A nanobody against a DUF2283 protein

Near the end of our target's chain sits a helical leucine, and the starting nanobody gathers around it from CDR2 and CDR3 alike. The target is a DUF2283 domain-containing protein from a Chloroflexota bacterium. Every structure and every effect on binding that we discuss is computed, with nothing measured at the bench.

Here is the target: MMLIEYDPEADALYIRLTKDESGHGEVSHTRELDEQRRVDIGEADEVIGVEILWASQGFTLAGLPQRREIGEALNSLGTFASVS

And here is the starting nanobody: QVQLQESGGGLVQAGGSLRLSCAASGRTSRINMMGWFRQAPGKEREFVAAIIPISDQTYDADSVKGRFAISRDNAKNTVYLQMNSLKPEDTAVYYCAASRVITTDMSPEYFDYWGQGTQVTVSS

Numbering runs sequentially along each chain, without an antibody scheme. Our leucine is target L77, and the binder's I52, Q57, Y59, I102 and T104 all rest against it. Beside it runs the target's G78, T79 and F80 loop. The other side of the site is the N-terminal stretch from M1 to E9, including a strand from L3 to D7. Each trial mutates the binder and is compared with the incumbent, the best design so far.

Trial 1. N32Y, in CDR1, is predicted to impair binding. The asparagine lies against target Y6 and hydrogen-bonds to its backbone. With tyrosine, the model cannot place the binder reliably, so we have no new contacts to inspect. A large ring may simply be unable to replace a small amide so close to the strand.

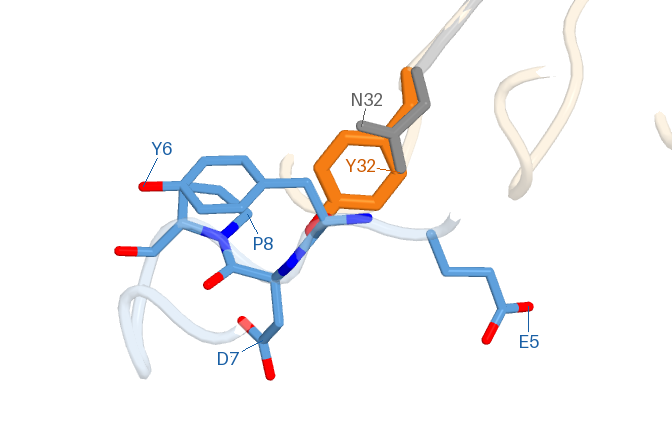
N32Y, laid onto the earlier design's pose near target E5, Y6, D7 and P8, with the old side chain gray, the new one orange and the target's residues blue. The close-ups each come from a single predicted structure, whose polar contacts are dashed; the discussion ignores those that don't recur across predictions.

Trial 2. T103A, in CDR3, leaves predicted affinity about the same. Threonine only grazes target M1, M2, L3 and L77, and alanine still brushes M2 and L3. There seems little to lose at this stage, and the incumbent stays.

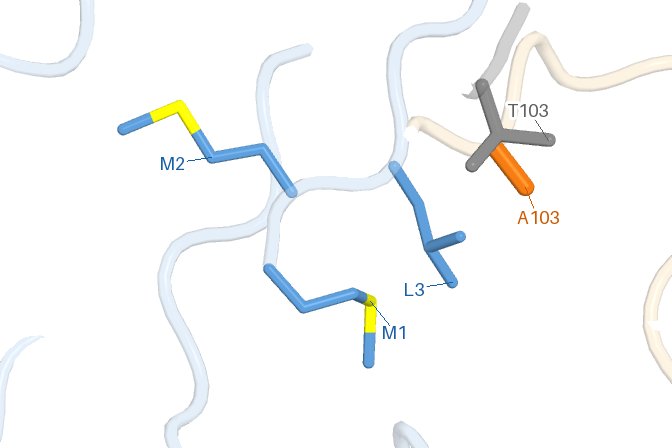
T103A beside target M1, M2 and L3.

Trial 3. With I102M, in CDR3, predicted binding is far stronger. Methionine keeps isoleucine's backbone-to-backbone hydrogen bond with target I4 and its contacts with I4 and L77, and also reaches T79. A longer, unbranched side chain probably fits better between the strand and the loop. This design becomes the incumbent.

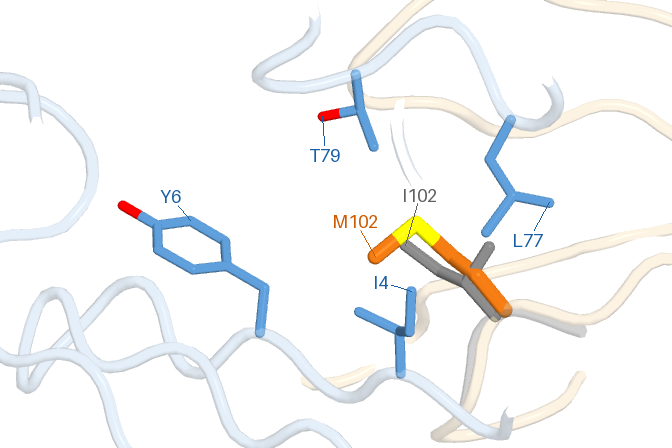
I102M among target I4, Y6, L77 and T79.

Trial 4. I31V in CDR1 and I52V in CDR2 together make no real difference to predicted binding. Position 31 has no lasting contact with the target in either form. At 52, the shorter valine loosens the contact with target L77, apparently at little cost. Neither mutation is kept.

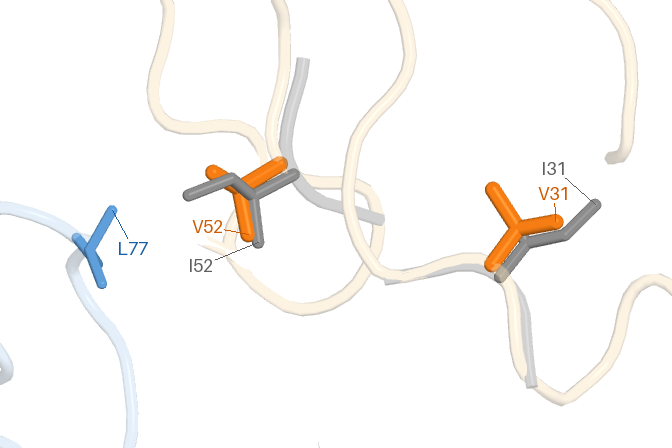
I52V and I31V, shown with target L77.

Trial 5. T103K gives a poorer predicted binder. In the incumbent, T103 now leans on target L3, and lysine does too, so the contacts do not explain the drop. Since alanine was tolerated earlier, we might suspect that a long, charged side chain is awkward in these greasy surroundings.

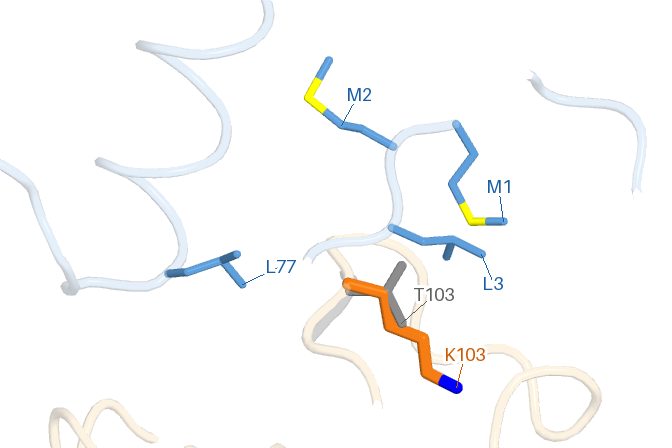
T103K near target M1, M2, L3 and L77.

Trial 6. S29L with N32R, both in CDR1, is far less likely to bind, by the model. Serine only skims target P8 and E9, whereas asparagine holds the backbone of Y6, and the variant has no trustworthy docked position. We cannot separate the mutations, though this echoes the earlier result with a bulky residue at 32.

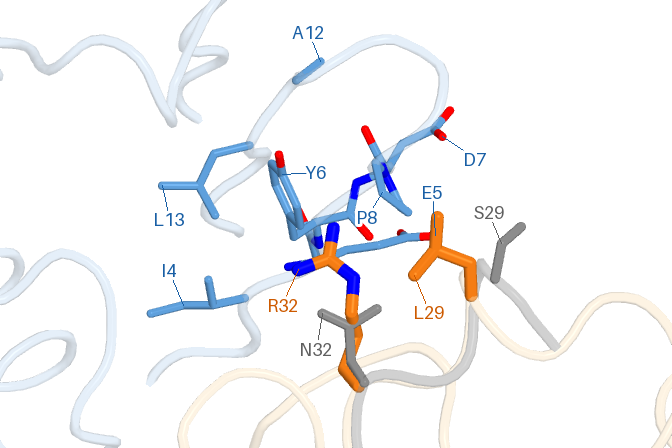
N32R and S29L, laid onto the earlier design's pose along target I4 to P8, A12 and L13.

Trial 7. Y59F, in CDR2, is predicted to improve binding. In the incumbent, the tyrosine hydrogen-bonds to the backbone of target S76. Phenylalanine gives up that bond and settles against L77. Covering the leucine appears to be worth more than the hydroxyl's polar contact, and F59 is carried forward.

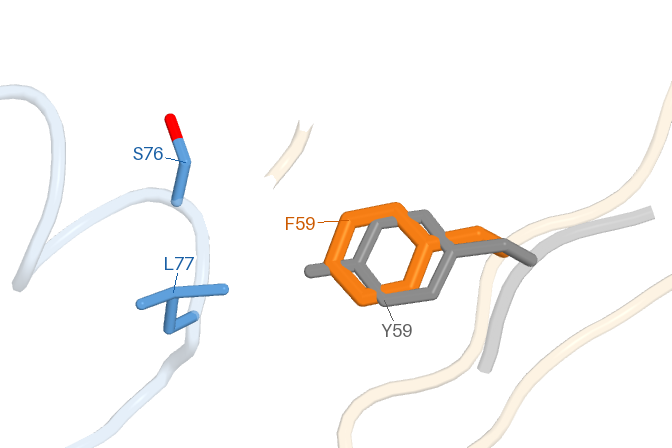
Y59F beside target S76 and L77.

Trial 8. With F59D, predicted affinity is lower. Aspartate loses the contact with target L77 and finds no stable partner. Binder Q57 gains hydrogen bonds to the backbone of target S76 and G78, but these evidently do not make up for the ring. We keep F59.

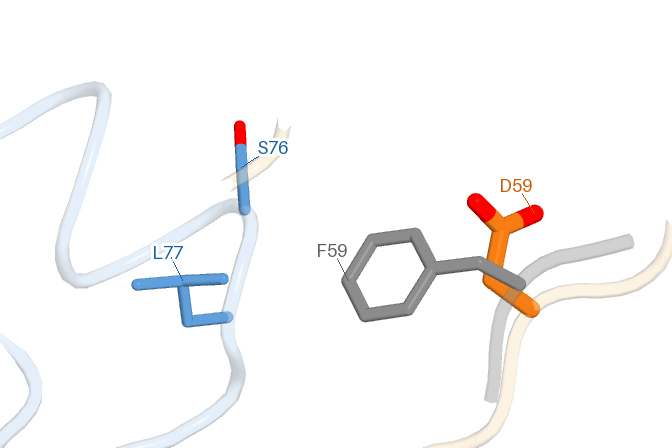
F59D near target S76 and L77.

Trial 9. T104V, in CDR3, is about as likely to bind as the incumbent, by the model. The residues are alike in shape, and here each makes only glancing contact with target S76 and L77. Trading a hydroxyl for a methyl seems to matter little, and T104 stays.

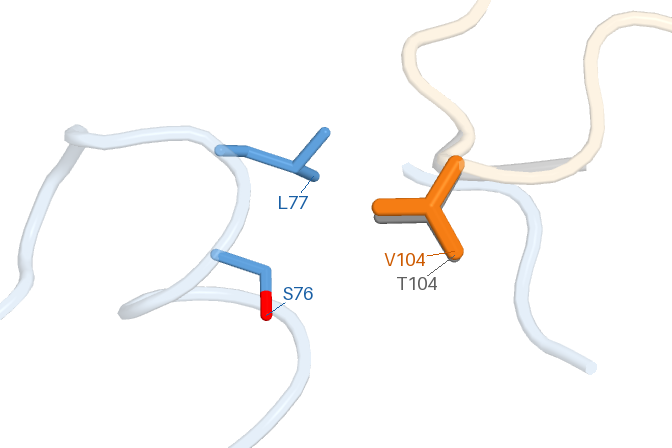
T104V next to target S76 and L77.

Trial 10. For Y110D, in CDR3, predicted binding is weaker. Tyrosine covers target M1 and L3, while aspartate just brushes them and K19, with no salt bridge to the lysine. Binder T103 also loses its contact with L3. A carboxylate is plausibly a poor neighbour for this hydrophobic patch.

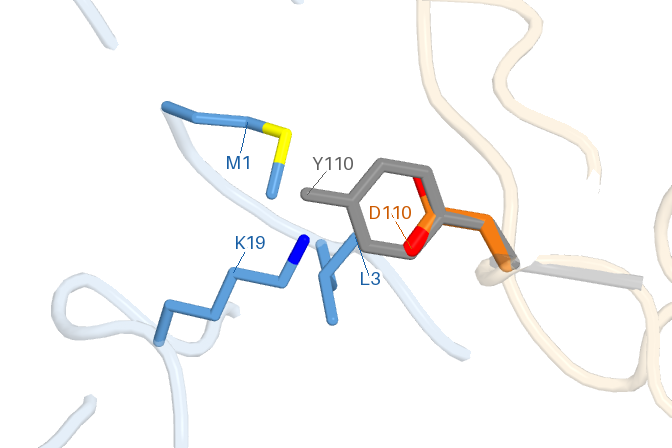
Y110D with target M1, L3 and K19.

Trial 11. I54R in CDR2, together with Y110V, makes a better predicted binder. Arginine keeps isoleucine's contacts with target Y6, T79 and F80, as its long aliphatic stem allows, and adds a hydrogen bond to T79. Valine makes only slight contact with M1 and L3, which suggests that losing the ring is not the whole problem with aspartate. We cannot assign the gain to either mutation, and both enter the incumbent.

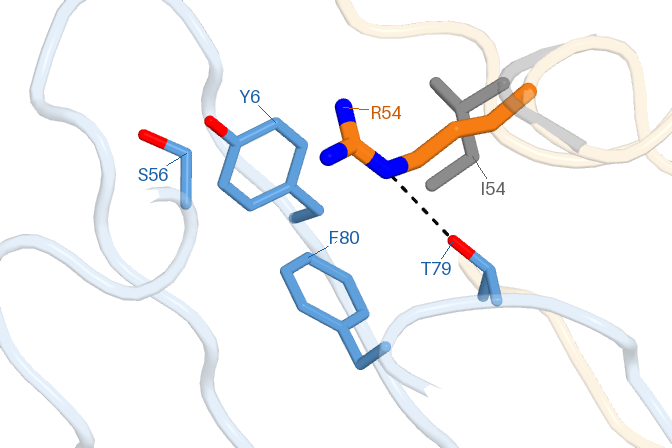
I54R among target Y6, S56, T79 and F80.

Trial 12. I52L with V110L is predicted to impair binding severely. Locally all looks well, with L52 still against target L77 and L110 now against L3. Elsewhere, however, binder R54 loses its hold on target T79, and F59 comes off L77. New hydrogen bonds, from binder S29 to target E9 and from Q57 to the backbone of S76 and G78, do not compensate. Either leucine might be disturbing how CDR2 sits.

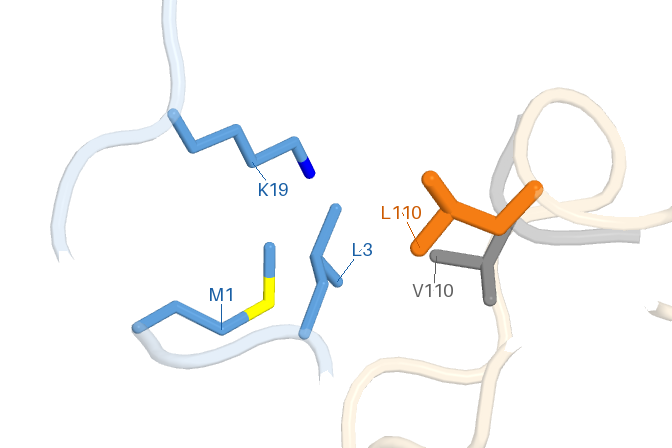
V110L near target M1, L3 and K19.

Trial 13. R54L leaves predicted affinity essentially unchanged. Leucine lies against target Y6, T79 and F80 as arginine does, but without the hydrogen bond to T79. We can infer that covering this patch matters more than the bond or the charge. The incumbent keeps R54.

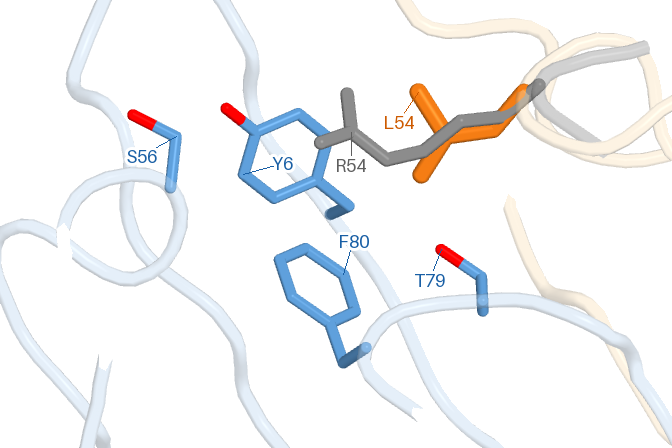
R54L among target Y6, S56, T79 and F80.

Trial 14. M102I, restoring the original residue, gives a far poorer predicted binder. The pose shifts: the backbone hydrogen bond moves from target I4 to Y6, and the side chain keeps L77 but exchanges I4 and T79 for Y6. Binder R30 loses its salt bridges to target E5 and D7 and pairs with E9, while binder N32 and Q57 pick up P8 and S76. Methionine appears to help hold the binder in register along the strand.

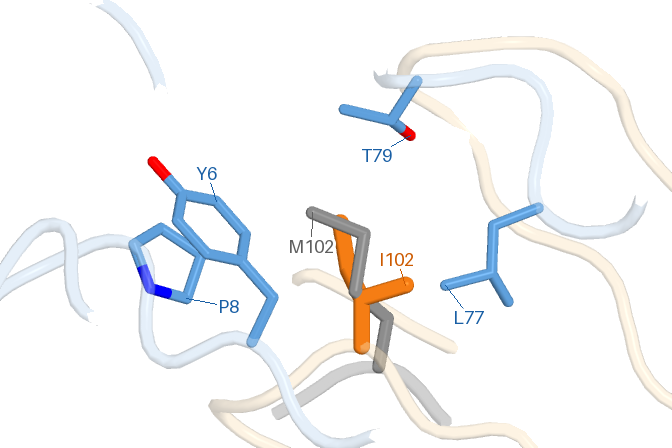
M102I, with the old binder laid onto the new pose, near target Y6, P8, L77 and T79.

Trial 15. S29A has no appreciable effect on predicted binding. Serine sits at the fringe of target P8 and E9, and alanine at the fringe of P8 alone. The hydroxyl seems dispensable, and the incumbent stands.

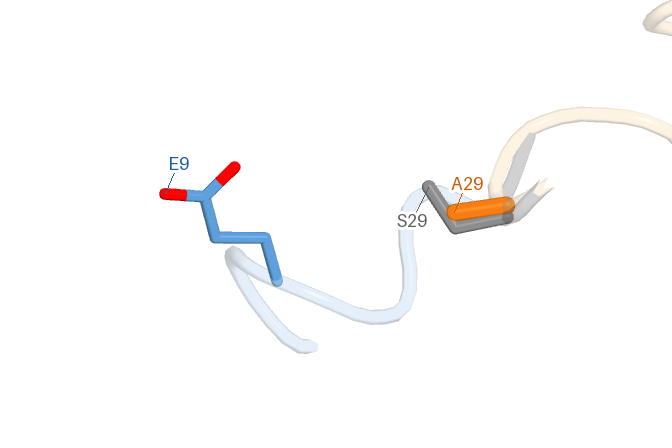
S29A near target E9.

Trial 16. With R30Y in CDR1 and M102V in CDR3, predicted affinity is far lower. Tyrosine cannot form arginine's salt bridges with target E5 and D7, and valine is short and branched where methionine spans I4, L77 and T79. The model finds no dependable arrangement for the complex, and either mutation, or both, could be responsible.

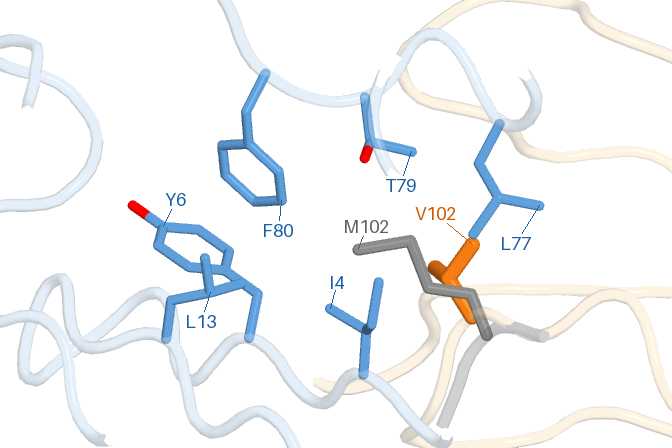
M102V among target I4, Y6, L13, L77, T79 and F80.

Trial 17. S29Q with S55R makes predicted binding much weaker. Glutamine stays as peripheral to target P8 and E9 as serine was. In CDR2, R55 keeps the contacts with G78 and T79 but trades serine's hydrogen bond to the L77 backbone for one to T79. Its neighbour R54 leaves target T79 and F80 and turns to P8. Crowding between adjacent arginines is a plausible cause, although S55R is not tested alone.

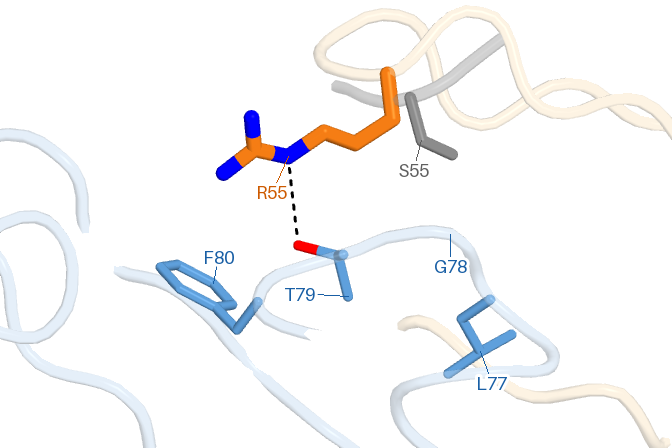
S55R beside target L77, G78, T79 and F80.

The best design overall is therefore the incumbent from trial 11, carrying I54R, Y59F, I102M and Y110V. It is a far better predicted binder than the start, and the model is confident of its interface.

Its sequence is: QVQLQESGGGLVQAGGSLRLSCAASGRTSRINMMGWFRQAPGKEREFVAAIIPRSDQTFDADSVKGRFAISRDNAKNTVYLQMNSLKPEDTAVYYCAASRVMTTDMSPEVFDYWGQGTQVTVSS

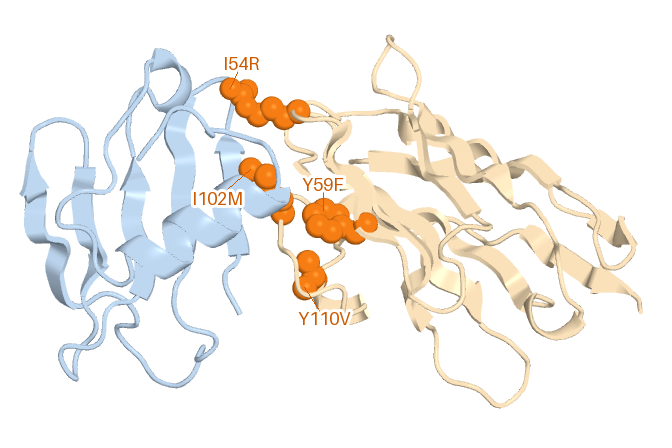
The whole final complex, with the target pale blue, the binder pale orange and the side chains that differ from the start as orange spheres.

So what does this target want? Around its L77, the predictions favor hydrophobic cover. Above all, they favor methionine at binder position 102, bonded to the I4 backbone and reaching across to T79, with phenylalanine at 59 and I52 alongside. The target's Y6, T79 and F80 patch takes a side chain with a substantial nonpolar surface at 54, where arginine and leucine do about equally well.

At the edges, the favored design is more polar. Binder N32 and S55 are small hydrogen-bonding partners for the target backbone at Y6 and L77, and R30 meets the acidic E5 and D7, though S55 and R30 are never mutated alone. Binder V101, T103 and D105 line the target's first few residues.

The predictions argue against bulk at 32, short branched residues at 102, aspartate at 59 or 110, and lysine at 103, and they suggest caution with a second arginine next to R54. Conservative changes at 29, 31 and 104 seem to matter little. An extra hydrogen bond, finally, is a poor trade in these models when it costs the hydrophobic contact with L77.